Engineer: The surface in question is a stretch of beta sheet, with a neighbouring helix and loop, on a domain of human copper-transporting ATPase 1. The binder is a 75-residue minibinder.

Target sequence: MGDGVLELVVRGMTCASCVHKIESSLTKHRGILYCSVALATNKAHIKYDPEIIGPRDIIHTIESLGFEASLVKIE

Starting binder: MDLVDFIREFFREEQEEAEELMRSGELTREMYEYYKEKIENMKERAEEEEGEEAKRLTKEMDEFLEILERYYMRR

Here is the predicted structure of the unmutated complex.
């Protein structure tokens, strides 16, 4: 299966509740298989189904919560 | 990269960061609760997967959760 892997830098996260908010919002979208947001490194790692959702939609979701997301890597 | 390998990579990242906070004496109650909940969520997702790799991963997660709790209760 050709799952996508996306790595983002997320700016504006100041506490653990920010991480939970992002992870909860992302996991509600169809096509998100797994996501992990690391507070200490400001990195988000998302495994997704590119047939259903893409990097633009993932970044938009994070931005709609009030954070900045920048692409590091798509695989 | 399969899902179990993906989860393991980020479990190890969280584990290393929590261990650094424990060594420096900077693991606050908020950060303890953050790592505990995050690792428990990772474990729940890994438990949905079949195979020996998933079982080994969840066992490792349980072991670290015990270490983290022991550290926190000692404070």
């Amino acid at each position: 299966m050709g799952d996508g892997v996306l790595e983002l830098v997320v700016r504006g996260m100041t506490c653990a509740s920010c991480v939970h908010k992002i992870e909860s919002s992302l996991t509600k979208h169809r096509g998100i298989l797994y996501c992990s947001v690391a507070l200490a490194t400001n990195k988000a790692h998302i495994k997704y189904d590119p047939e259903i959702i893409g990097p633009r939609d993932i970044i938009h979701t994070i931005e709609s919560l009030g954070f900045e997301a920048s692409l590091v890597k798509i695989e | 990269m399969d899902l179990v390998d993906f989860i393991r990579e980020f479990f190890r990242e969280e584990q290393e960061e929590a261990e650094e906070l424990m060594r420096s004496g900077e693991l606050t109650r908020e950060m303890y609760e953050y790592y505990k909940e995050k690792i428990e969520n990772m474990k729940e997702r890994a438990e949905e997967e079949e195979g020996e790799e998933a079982k080994r991963l969840t066992k490792e997660m349980d072991e670290f959760l015990e270490i983290l709790e022991r550290y926190y209760m000692r404070r």

Analyst: The structures and binding effects here are all computed estimates, and it would take experiments to confirm them.

Engineer: If the E17R mutant were built, would it beat the starting design?

Analyst: Most likely, yes. The start has no reliable predicted placement on the target, whereas this mutant docks. Yet the new arginine, in the binder's first helix, only grazes target A40, so removing the glutamate may matter more than adding arginine. E17R is carried forward.

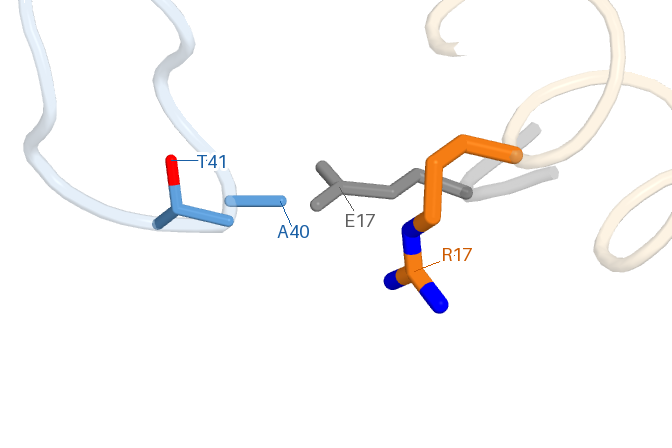
E17R beside target A40 and T41, with the old side chain gray, the new one orange and target residues blue. In every panel, a dashed line is a polar contact in that particular model; the text goes by what most predictions agree on, which may be fewer bonds.

Engineer: What happens to affinity when Y34I is introduced into the binder?

Analyst: Predicted affinity falls sharply. Binder Y34, in the second helix, rests against target A16, V19 and L39 and hydrogen-bonds to the L39 backbone. With isoleucine no convincing complex forms, perhaps because it lacks the ring's reach and the hydroxyl. Tyrosine stays.

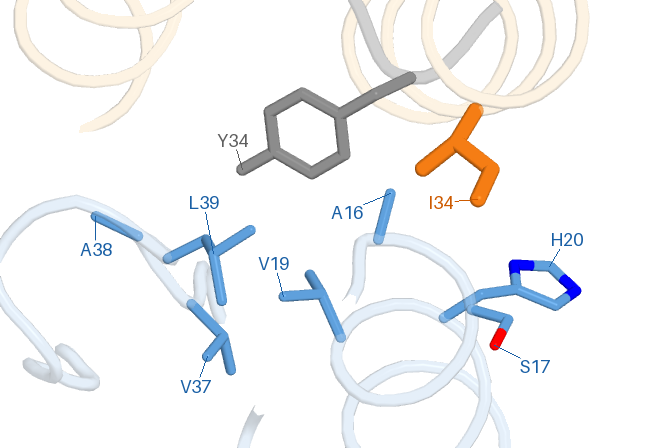
Binder Y34I among target residues including A16, V19 and L39.

Engineer: Does F10T compromise binding relative to the best design so far?

Analyst: No, it's a large predicted improvement, and it is kept. This first-helix threonine retains phenylalanine's contacts with target S36 and H45 and adds target Y34. Binder E13 gains hydrogen bonds to target T41 and H45, and binder E14 meets target A38, while binder E37 leaves target H20. The smaller side chain may let the helix settle against the sheet.

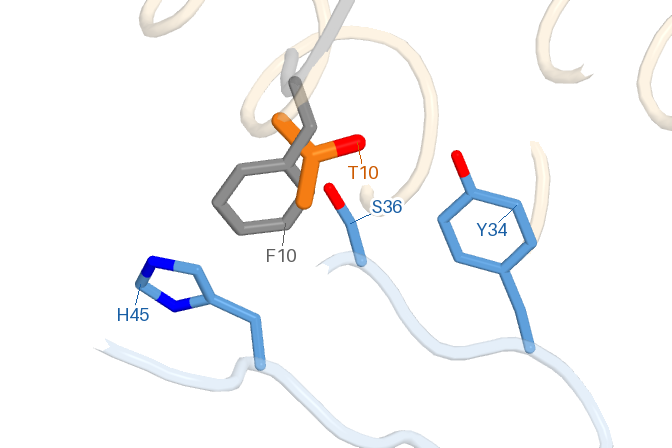
F10T with target Y34, S36 and H45.

Engineer: Does E14G sacrifice binding strength?

Analyst: Yes, much of the predicted strength goes. The glutamate lies against target A38, and with glycine the binder has no dependable placement. Glycine removes that side chain and may also loosen the first helix.

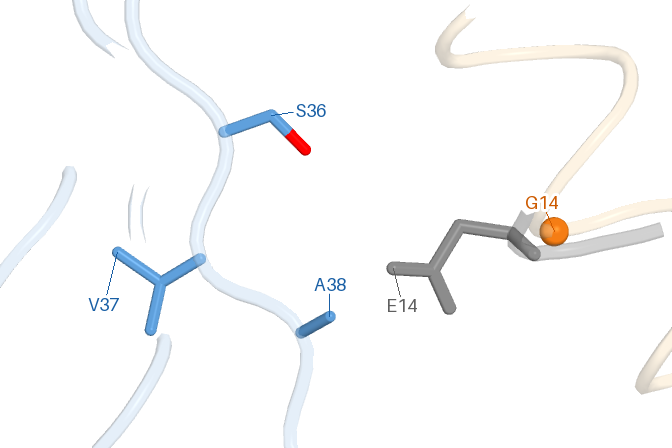
E14G with target S36, V37 and A38.

Engineer: Does F6L reduce the binder's affinity?

Analyst: No, it raises the computed affinity and is carried forward. Leucine, in the first helix, still touches target V5, Y34 and H45 but drops the ring's contacts with I46 and K47. Binder T10 gains a hydrogen bond to target Y34, while binder E13 loses both of its bonds and binder Y34 stops packing against target L39. This mixed exchange doesn't clearly explain the gain.

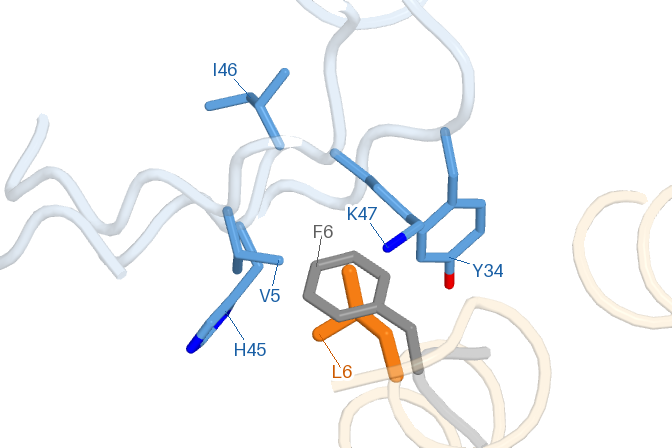
F6L with target V5, Y34, H45, I46 and K47.

Engineer: How does binding shift, if at all, with E9K?

Analyst: It isn't predicted to shift appreciably. The first-helix glutamate has no lasting target contact, and lysine reaches target H45. Neither that touch nor the reversed charge seems to count for much, so E9 stays.

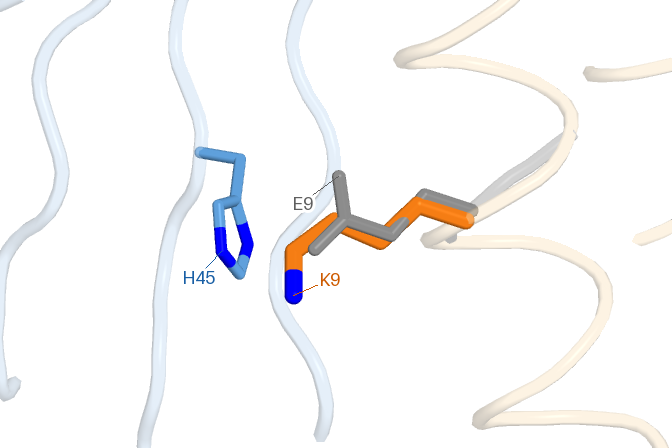
E9K with target H45.

Engineer: Assuming R17A were built, would it beat the best design so far?

Analyst: The prediction is yes, and alanine is kept. By now arginine leans on target A40, which alanine only brushes. Binder Y34 regains its packing against target L39 but loses the backbone hydrogen bond. Since arginine beats glutamate and alanine beats arginine, a long charged side chain may be more burden than help beside this target loop.

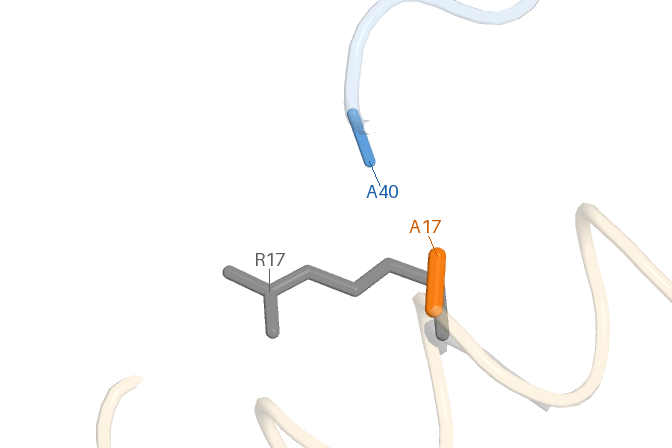
R17A with target A40.

Engineer: What happens to affinity with E14Y?

Analyst: Modelled affinity drops steeply. Glutamate's fit against target A38 gives way to an uncertain placement of the whole binder. Bulk does no better here than having no side chain, which suggests something particular to glutamate matters.

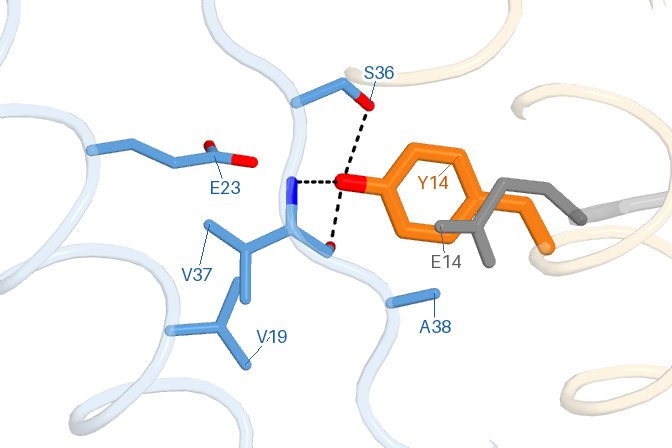
E14Y with target V19, E23, S36, V37 and A38.

Engineer: Does R45K compromise binding?

Analyst: No, it is predicted to match the best design so far. Both long, positive side chains reach from the second helix to target Y34. Lysine adds a hydrogen bond to the backbone of target L33 without evident benefit, so arginine remains.

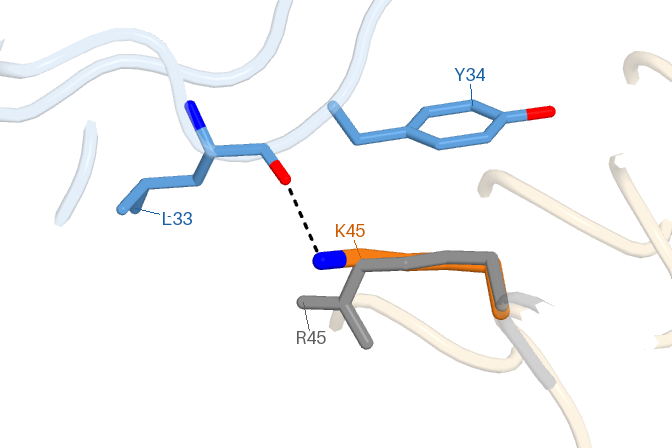
R45K with target L33 and Y34.

Engineer: Does E13K sacrifice any strength?

Analyst: No, predicted strength is preserved. At this stage the first-helix glutamate only skims target H45, and lysine finds no steady partner. Binder Y34 recovers its hydrogen bond to the target L39 backbone, but with no overall gain the swap is left out.

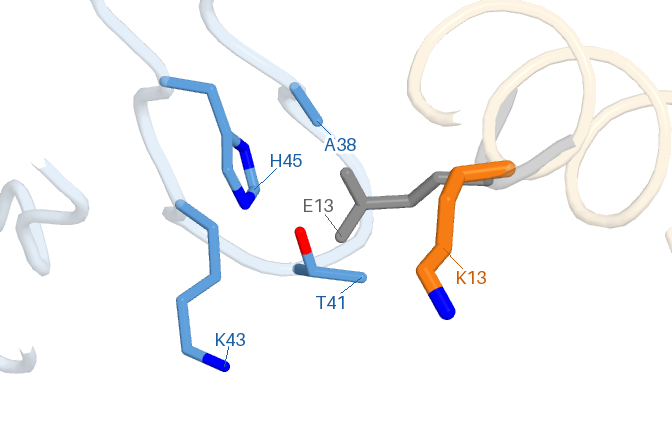
E13K with target A38, T41, K43 and H45.

Engineer: Does I7T reduce affinity for the target?

Analyst: Yes, it greatly reduces the expected affinity. Isoleucine in the first helix presses against target Y34, and the threonine mutant finds no reliable docking position. A smaller, polar side chain probably covers that aromatic ring poorly.

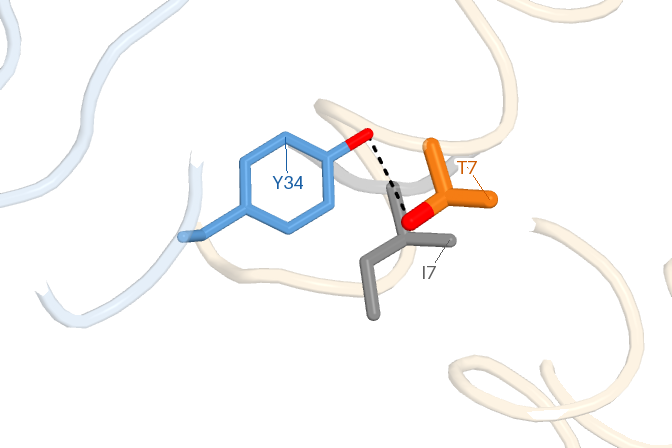
I7T with target Y34.

Engineer: Can you tell me how binding shifts with L6F?

Analyst: Computed binding stays about level, so leucine remains. Phenylalanine keeps leucine's current contacts with target V5, Y34, H45 and K47 and adds I46. Binder T10 also gains packing against target Y34, and binder E13 a hydrogen bond to target H45. Leucine's earlier edge doesn't show now that binder position 17 is alanine, so it may depend on context.

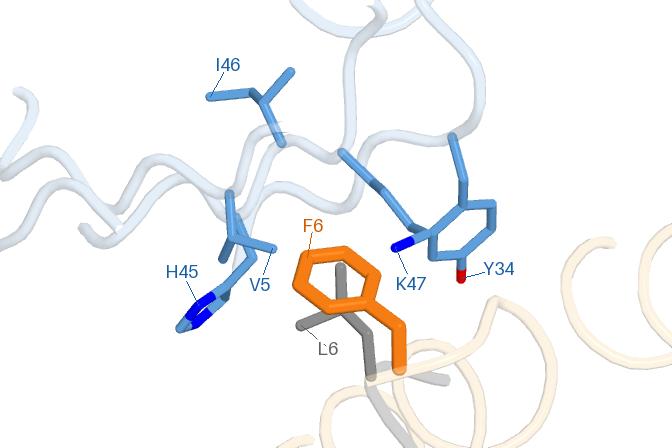
L6F with target V5, Y34, H45, I46 and K47.

Engineer: If I7V were built, would it beat the best design so far?

Analyst: Probably not; they're predicted to be even, and isoleucine stays. Valine still lies against target Y34, and binder Y34 regains its bond to the target L39 backbone. Valine is close to threonine in size and shape, so the loss with I7T likely comes from polarity.

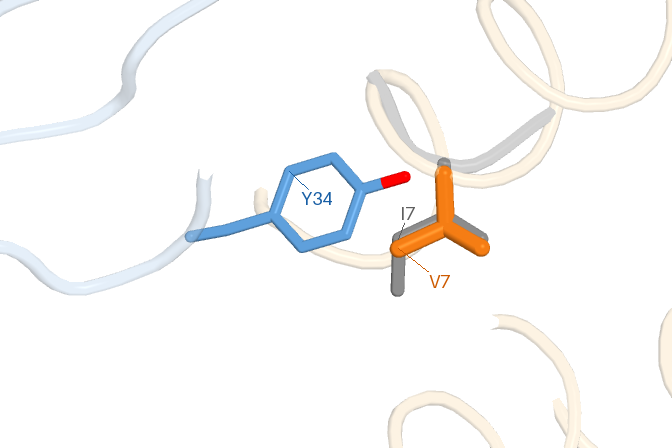
I7V with target Y34.

Engineer: What happens to affinity when T10F is introduced?

Analyst: Predicted affinity falls a long way. Phenylalanine touches target Y34, S36 and H45 but cannot make threonine's hydrogen bond to that tyrosine, and binder L6 loses contact with target Y34 and H45. The ring may prop the helix away from the sheet, which fits the gain from F10T.

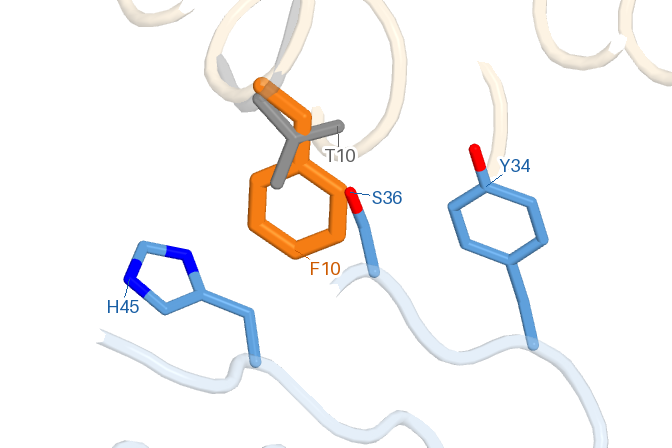
T10F with target Y34, S36 and H45.

Engineer: Does D2E compromise binding?

Analyst: No, modelled binding is about the same. In the loop at the binder's start, either acidic residue makes only glancing contact with target K47. The extra length appears to add nothing, and aspartate stays.

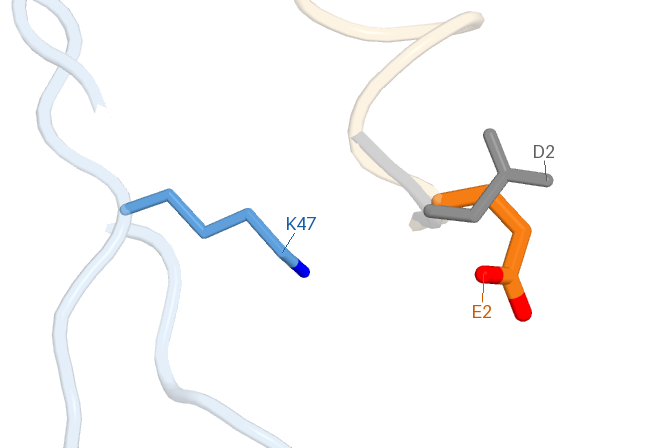
D2E with target K47.

Engineer: Does E14K sacrifice binding strength?

Analyst: Yes, the predicted loss is large. Where glutamate sits against target A38, lysine leaves the binder without a trustworthy placement. Lysine is also long and polar, so glutamate's negative charge or particular shape may be what counts.

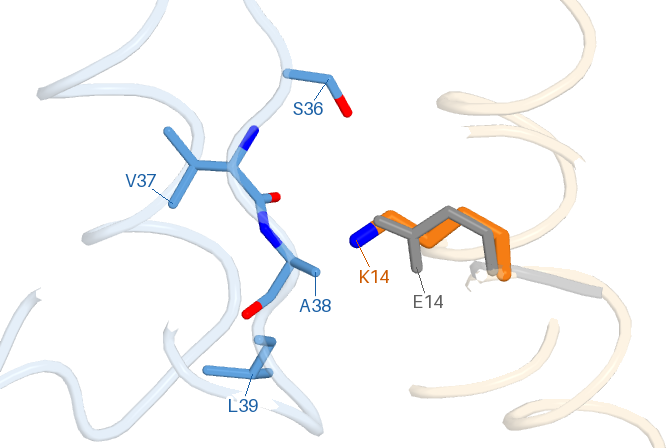
E14K laid onto the earlier design's pose, with target S36, V37, A38 and L39.

Engineer: Does E14I reduce affinity?

Analyst: Yes, computed affinity is far lower, again with no well-defined complex. If glutamate merely supplied nonpolar contact with target A38, isoleucine might be expected to substitute. That contact alone doesn't explain why this position is so demanding.

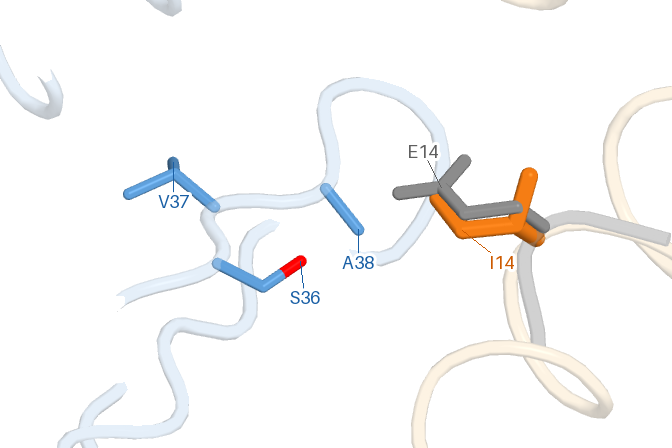
E14I with target S36, V37 and A38.

Engineer: Which design comes out best overall?

Analyst: The one carrying F6L+F10T+E17A relative to the start, with position 17 reaching alanine by way of arginine. It is predicted to bind far better than the starting design, with a confidently modelled interface.

Final binder: MDLVDLIRETFREEQEAAEELMRSGELTREMYEYYKEKIENMKERAEEEEGEEAKRLTKEMDEFLEILERYYMRR

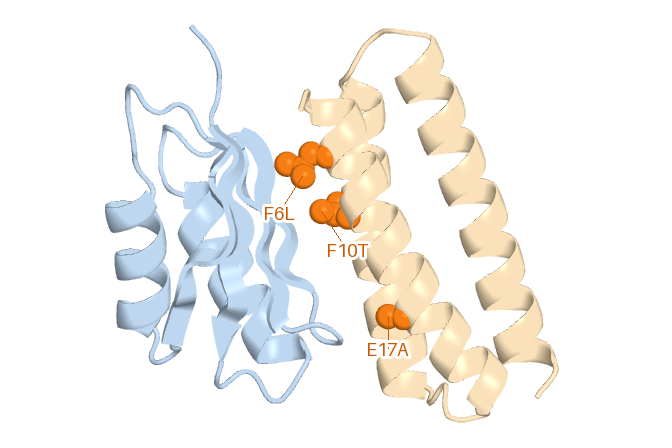
The whole final complex, with the target pale blue, the binder pale orange and the side chains of F6L+F10T+E17A as orange spheres.

Engineer: So what does this target want from a binder?

Analyst: The predictions favor nonpolar side chains from the first helix around target Y34. Binder L3, L6 and I7 all meet that residue, with L6 also spanning target V5, H45 and K47. Position 6 takes leucine or phenylalanine in the final setting, and position 7 isoleucine or valine. Position 10 favors the small threonine, which hydrogen-bonds to target Y34 and fits against S36 and H45. Position 14 favors glutamate beside target A38, and position 17 does best with alanine.

On the second helix, the predictions favor binder Y34 against target A16, V19 and L39, and arginine or lysine at position 45 against target Y34. Binder K38 forms a salt bridge with target E23 and hydrogen bonds to target S36 and the V37 backbone, while the backbone of binder M1 bonds to target K47. No swap tests M1, L3 or K38.

The swaps at binder positions 2, 9 and 13 make little predicted difference, and an added contact need not mean a gain. The predictions favor avoiding polar threonine at 7, bulky phenylalanine at 10, isoleucine at 34, and glycine, tyrosine, lysine or isoleucine in place of E14.